The target is a carrier domain-containing protein from Pseudomonadota.

Target sequence: MDISEITERTQKVLGEVGALGVAIETVGENDDLYEAGLTSRASVNVMLALEDEFDIEFPDDMLNRHMFQSISSIRDGISTILEEDS

Starting minibinder sequence: PSEKEKDERHLIESTEALLEMLDKKTGGKNGELIAEMEERLESAIGAENIEDRIKYLRELIRDLKRALRQ

Predicted complex (target, then binder):
């Protein structure tokens, strides 16, 4: 799965469950998601939805505030996990 | 606040959200499990140094996440 597909599916999940209050298409790849409206509760919903979307389990050391800081940070974390499975 | 303090706060809030979700999923019928997880949260927050608090919170989040999926 390439980076472009991971990014698109991450954006889909954020738009569906992130509760950002803005259209996900208006959020830049490196924009701070917490400033865009992401709450800690929503980040948990996003994390769980991403695990279902990609059929992965985030390891304990990825469960930090920084991982959900931006679309790019989420994409990079998922890409790392998927590369390890390949 | 430091990056570790921001991480700790995020982990505490995430834990509280997961506990609420678990209690809701069980319809309040597994109060013993919820009480056990709440006791673990109190113990994690009570740890003397921030590195231990973060470690214990991450372990608790892992266990809550897995409990939700059973």
């Amino acid at each position: 799965m390439d980076i472009s597909e991971i990014t698109e599916r991450t954006q889909k999940v954020l738009g569906e469950v992130g509760a950002l209050g803005v259209a996900i298409e208006t959020v830049g790849e490196n924009d701070d998601l917490y400033e865009a409206g992401l709450t800690s509760r929503a980040s948990v919903n996003v994390m769980l939805a991403l695990e279902d979307e990609f059929d992965i389990e985030f390891p304990d050391d990825m469960l930090n505030r920084h991982m959900f800081q931006s679309i790019s940070s989420i994409r990079d974390g998922i890409s790392t996990i998927l590369e390890e499975d390949s | 606040p430091s990056e570790k303090e921001k991480d700790e706060r995020h982990l505490i809030e995430s834990t509280e959200a997961l506990l609420e979700m678990l209690d809701k999923k069980t319809g309040g019928k597994n109060g013993e499990l919820i009480a056990e997880m709440e006791e673990r949260l109190e113990s994690a927050i009570g740890a003397e140094n921030i590195e231990d608090r973060i470690k214990y919170l991450r372990e608790l989040i892992r266990d809550l996440k897995r409990a939700l999926r059973q």

All structures and binding outcomes described here come from computation rather than experiment.

The first design mutates binder Lys6 to Met, which essentially leaves predicted binding as it was. Either side chain, on helix 1, only grazes target Arg65, so there is little interaction to lose. The starting sequence remains the incumbent, the best design so far and the one to which the next mutation is applied.

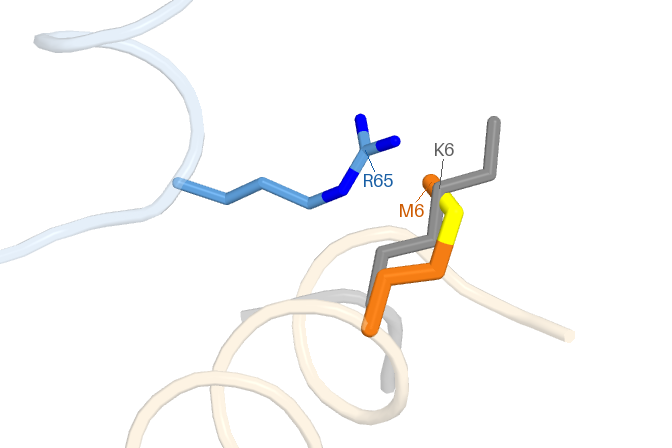
Binder Lys6 to Met beside target Arg65, with the old side chain in gray, the new one in orange and the target residue in blue. Only one of the repeated predictions is pictured each time, with dashes for its possible hydrogen bonds; the text counts only contacts that most of the models share.

Mutating binder Arg58 to Gln, on helix 3, is classed as enhancing predicted affinity. Arginine rests against target Asp60. Glutamine keeps that contact and adds hydrogen bonds to the backbone of target Asp60 and Leu63, suggesting that the shorter amide is better placed to reach this stretch of main chain. This design becomes the incumbent.

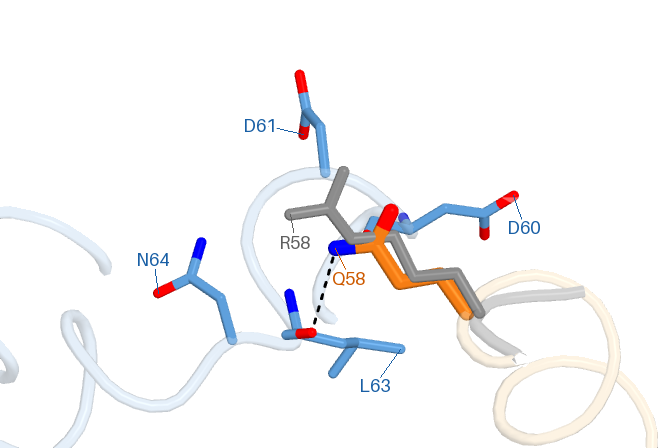
Binder Arg58 to Gln, with target Asp60, Asp61, Leu63 and Asn64.

In predicted binding, the binder variant Lys65 to Arg is impaired. On helix 3, lysine lies against target Met47 and Leu48, forms a salt bridge with Glu51 and hydrogen-bonds to the Phe58 backbone. Arginine adds a bridge to target Glu57 but gives up the backbone bond, and binder Gln58 loses its packing against target Asp60. These losses may outweigh the extra charge pair in this background. Lys65 stays.

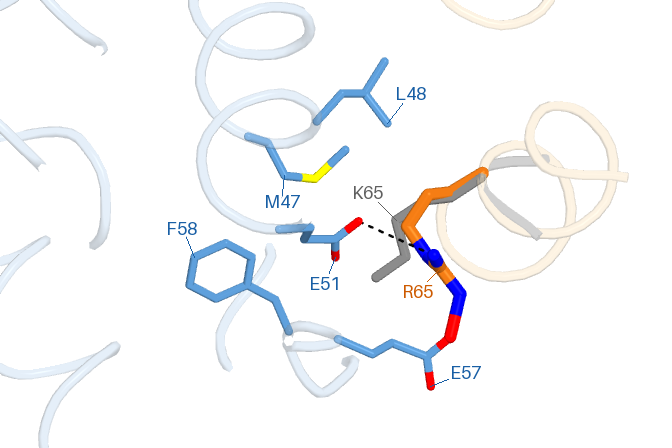
Binder Lys65 to Arg, with target Met47, Leu48, Glu51, Glu57 and Phe58.

Changing binder Glu59 to Lys is expected to leave binding intact. This helix 3 position is at the margin of target Asp60 before and after, probably too remote for a charge reversal to matter. The incumbent stands.

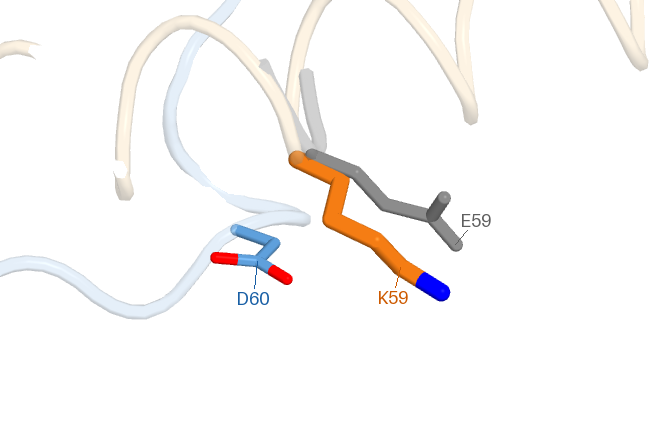
Binder Glu59 to Lys, with target Asp60.

For modelled binding, binder Arg69 to Lys is neutral. Near the end of helix 3, arginine forms salt bridges with target Glu51 and Asp52 and a hydrogen bond to the Leu48 backbone. Lysine keeps only the Glu51 bridge, and the contacts do not explain why this costs so little. Arg69 is retained.

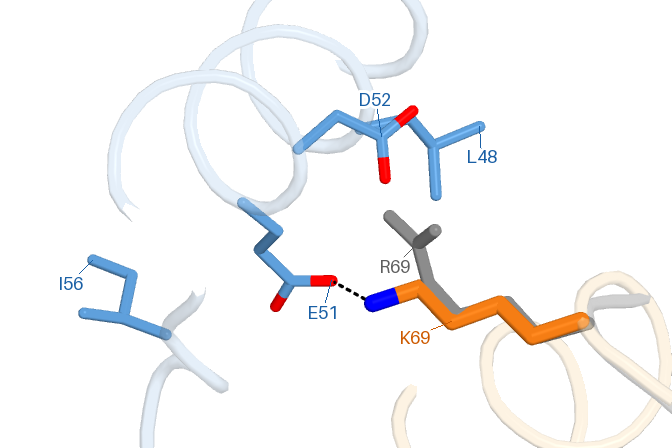
Binder Arg69 to Lys, with target Leu48, Glu51, Asp52 and Ile56.

The net effect of binder Met21 to Arg is to leave computed binding as it was. Like methionine, arginine reaches from helix 1 to target Leu48, presumably using its aliphatic stem. It also hydrogen-bonds to target Asn45, and binder Ala17 gains contact with target Val44, but these additions bring no clear advantage. The mutation is not kept.

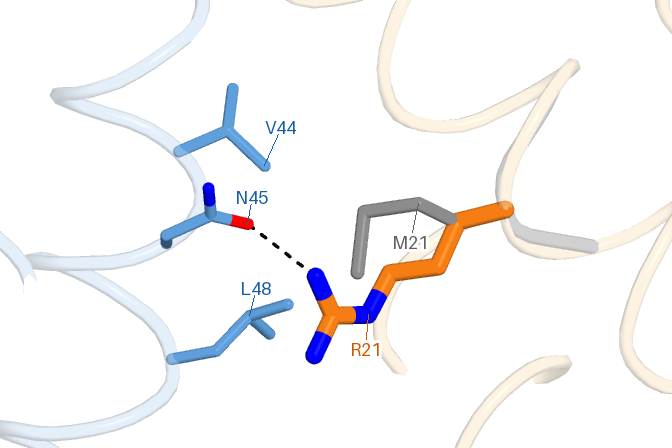
Binder Met21 to Arg, with target Val44, Asn45 and Leu48.

The design with binder His10 to Val is classed as reducing predicted affinity. Histidine, on helix 1, hydrogen-bonds to target Ser40 and nestles against Ser40, Asn64 and Arg65. Valine retains only the Arg65 contact, and binder Asp7 loses its bond to that residue's backbone. A new salt bridge from binder Glu3 to target Arg65 apparently cannot make up for the missing polar ring. His10 stays.

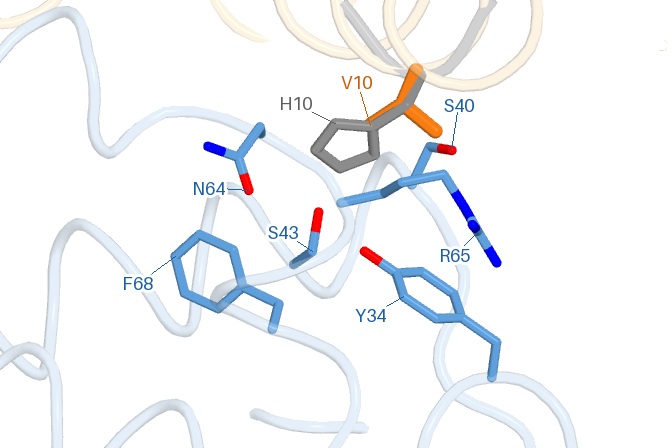
Binder His10 to Val, with target residues including Ser40, Asn64 and Arg65.

Modelled binding is impaired in the binder variant Leu18 to Tyr. Leucine, on helix 1, makes a nonpolar contact with target Val44. Tyrosine also reaches target Leu48, but packing is lost between binder Gln58 and target Asp60, and between binder Ile61 and target Leu63. The ring may fit poorly enough to unsettle helix 3. The incumbent is unchanged.

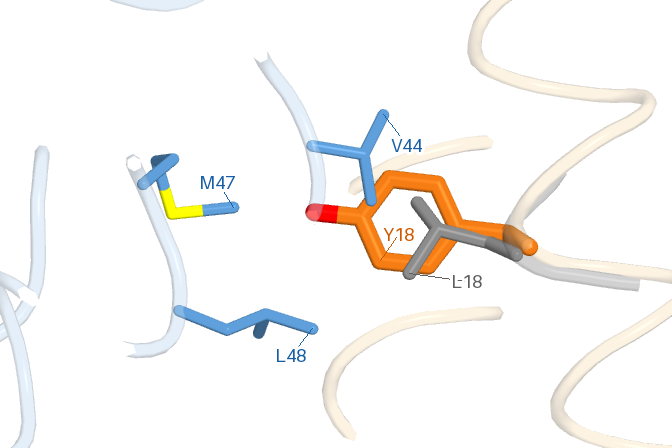
Binder Leu18 to Tyr, with target Val44, Met47 and Leu48.

Introducing Ser14 to Gln in binder helix 1 is predicted to raise binding. Serine scarcely reaches target Ser40, Ser43 and Val44, whereas glutamine hydrogen-bonds to Ser43 and lies against Val44. Its added length and polar tip appear to suit this mixed surface. Binder Leu11 and Arg69 also gain packing against target Leu63 and Glu51, respectively, while binder Glu13 loses its hydrogen bond to target Ser40. Gln14 joins Gln58 in the new incumbent.

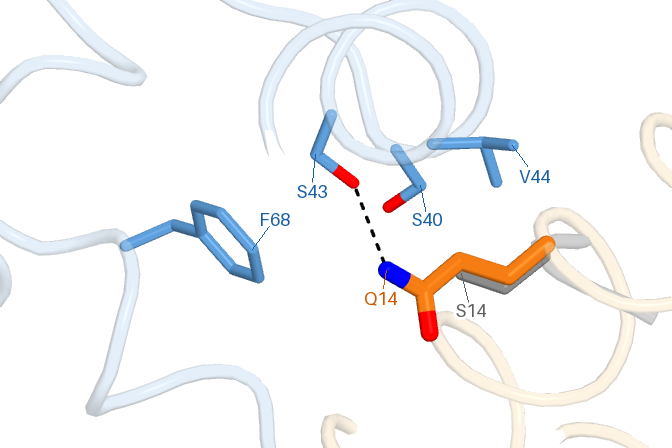
Binder Ser14 to Gln, with target Ser40, Ser43, Val44 and Phe68.

Applied to this incumbent, binder Lys65 to Arg is neutral for predicted binding. Both residues contact target Met47 and Leu48 and pair with Glu51. Here, however, arginine makes the bond to the target Phe58 backbone while lysine lacks it, and binder Gln58 gains packing against target Leu63. That may be why the earlier penalty does not recur. Lys65 is retained.

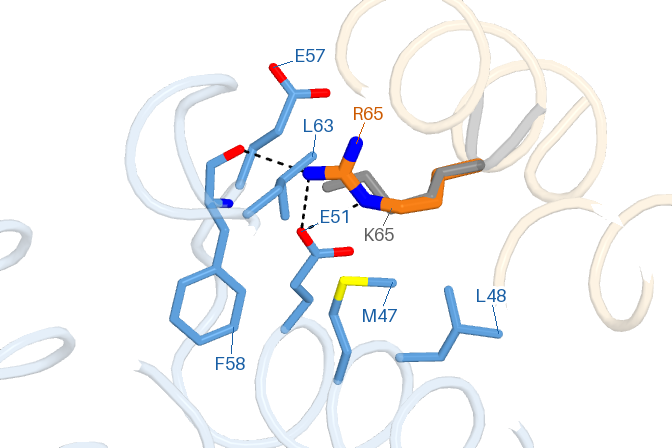
Binder Lys65 to Arg, with target Met47, Leu48, Glu51, Glu57, Phe58 and Leu63.

Binder Lys6 to Arg essentially leaves modelled binding where it was. The arginine brings its positive charge close to target Arg65, which lysine only brushes, but any repulsion seems minor at this peripheral site. The incumbent stands.

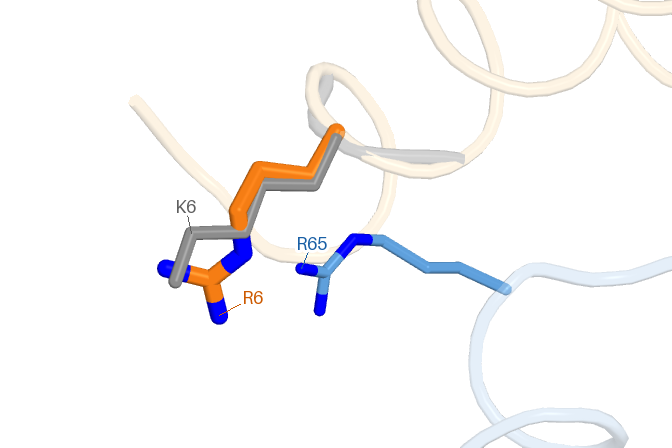
Binder Lys6 to Arg, with target Arg65.

For binder Leu18 to Met, the computed classification is affinity-reducing. Methionine preserves the contact with target Val44 and adds Met47. Binder Glu13 regains its bond to target Ser40, but binder His10 loses contact with target Asn64. As with tyrosine, departing from leucine's shape may disturb the fit elsewhere. Leu18 stays.

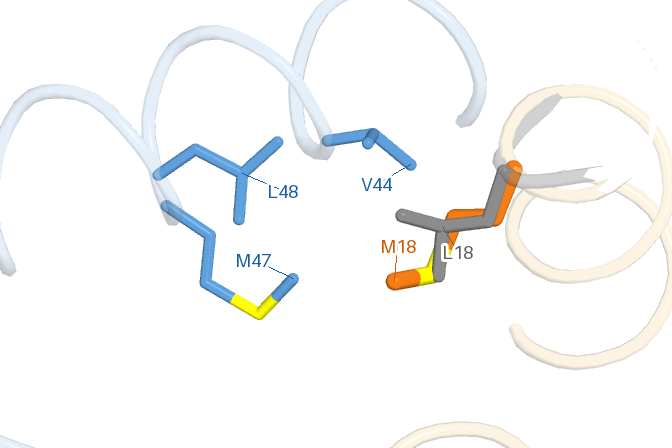
Binder Leu18 to Met, with target Val44, Met47 and Leu48.

In predicted binding, the binder variant Glu59 to His is unchanged. Histidine, like glutamate, hardly engages target Asp60, and the loss of packing between binder Arg69 and target Glu51 has no evident cost. The mutation is not carried forward.

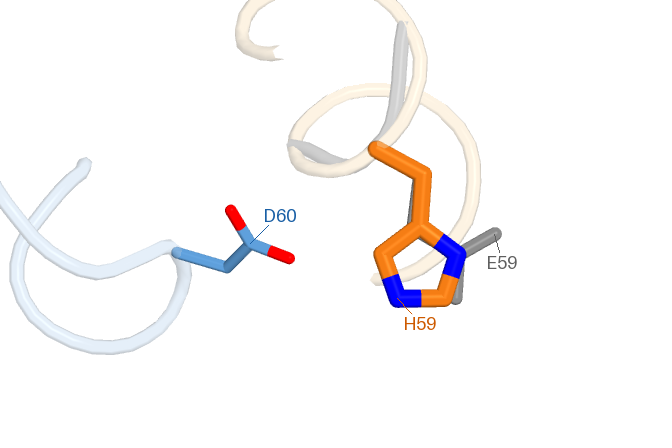
Binder Glu59 to His, with target Asp60.

Changing binder Asp7 to Asn, early in helix 1, is expected to raise binding. Asparagine preserves the hydrogen bond to the target Arg65 backbone and also settles against Asn64 and Arg65. A neutral amide is generally easier to bury than a carboxylate, which may allow the closer fit. Target Leu63 meanwhile trades packing with binder Leu11 for binder Gln58, and binder Arg69 loses packing against target Glu51. This design becomes the incumbent.

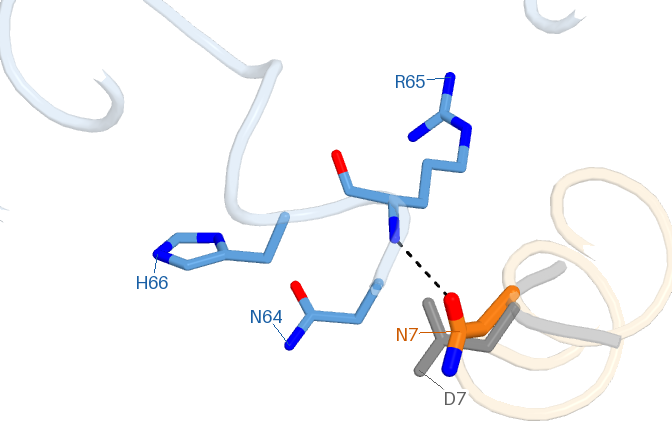
Binder Asp7 to Asn, with target Asn64, Arg65 and His66.

For predicted binding, binder Leu18 to Glu is strongly detrimental. Glutamate still meets target Val44, but placing a charge against this nonpolar surface is probably costly. Nearby contacts change too: binder His10 parts from target Asn64, binder Gln14 loses its bond to target Ser43, and binder Met21 shifts from target Leu48 to Val44. Leu18 is retained.

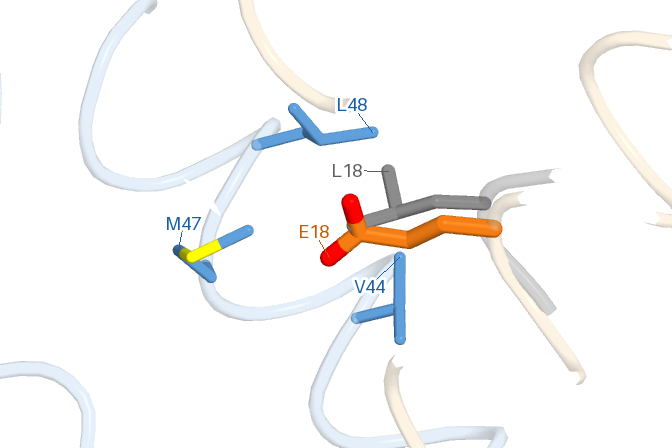
Binder Leu18 to Glu, with target Val44, Met47 and Leu48.

The net effect of binder Lys6 to Glu is to leave computed binding as it was. Despite its complementary charge, glutamate only skims target Arg65, as lysine does. Binder Asn7 and Gln58 lose packing against target Arg65 and Leu63, respectively, without a clear penalty. The incumbent stands.

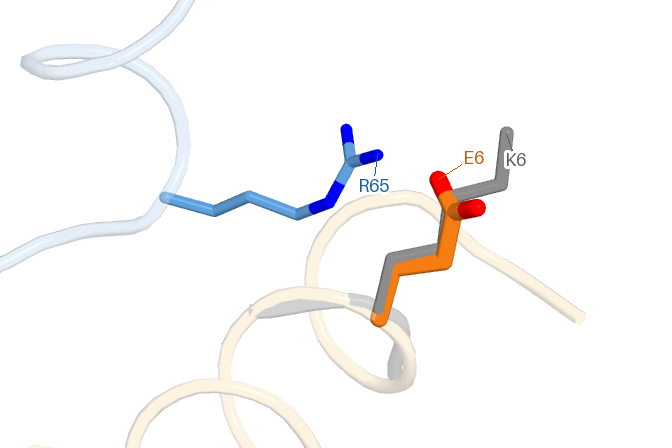
Binder Lys6 to Glu, with target Arg65.

Binder His10 to Ile is classed as greatly reducing predicted affinity. Like valine, isoleucine touches target Arg65 but forfeits the Ser40 hydrogen bond and the packing against Ser40 and Asn64. Binder Glu13 bonds to target Ser40 instead, and binder Gln58 loses packing against target Leu63. Branched aliphatic side chains seem unable to replace the flat, polar imidazole. His10 stays.

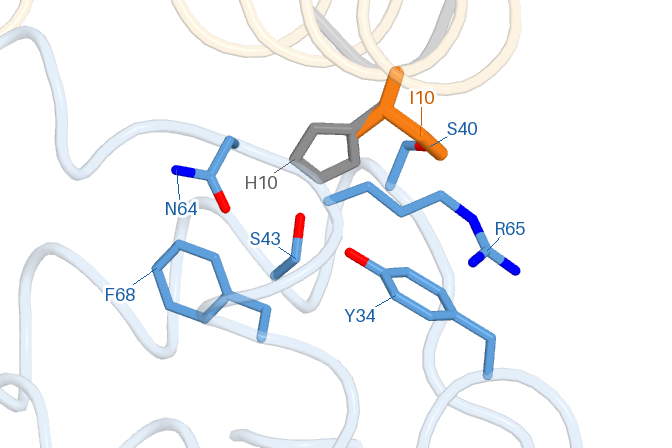
Binder His10 to Ile, with target residues including Ser40, Asn64 and Arg65.

The best design overall combines Asp7 to Asn, Ser14 to Gln and Arg58 to Gln. Its predicted binding is far better than that of the starting design, and its interface is modelled with confidence.

Final sequence: PSEKEKNERHLIEQTEALLEMLDKKTGGKNGELIAEMEERLESAIGAENIEDRIKYLQELIRDLKRALRQ

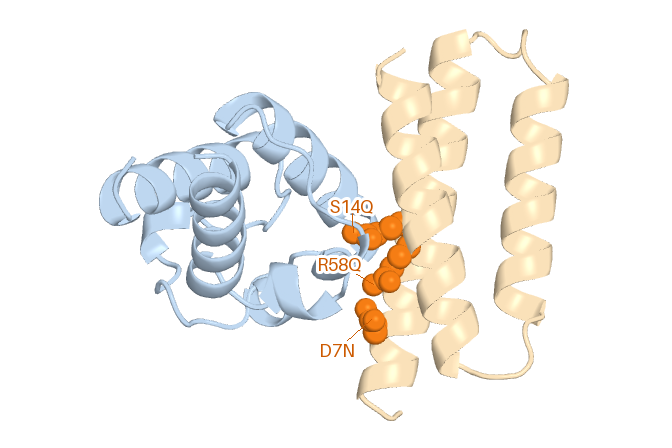
The final complex, with the target in pale blue, the binder in pale orange and the side chains that differ from the start as orange spheres.

Against this target, the predictions favor neutral amides that both hydrogen-bond and fit closely: binder Asn7 at target Asn64 and Arg65, binder Gln14 at target Ser43 and Val44, and binder Gln58 at target Asp60 and Leu63. They also favor keeping binder His10 against target Ser40 and Asn64, and binder Leu18 against target Val44. Binder Lys65 spans target Met47, Leu48, Glu51 and the Phe58 backbone, and arginine at best matches it. Salt bridges complete the modelled interface, linking binder Glu20, Arg62 and Arg66 to target Arg41, Asp60 and Glu57, respectively, although these are not tested by mutation. At binder position 69, either arginine or lysine serves opposite target Glu51.

The predictions disfavor valine or isoleucine at binder position 10, and tyrosine, methionine or especially glutamate at position 18. The mutations tried at binder positions 6, 21 and 59 make little difference. An added contact does not by itself improve predicted binding, particularly when established contacts are lost elsewhere.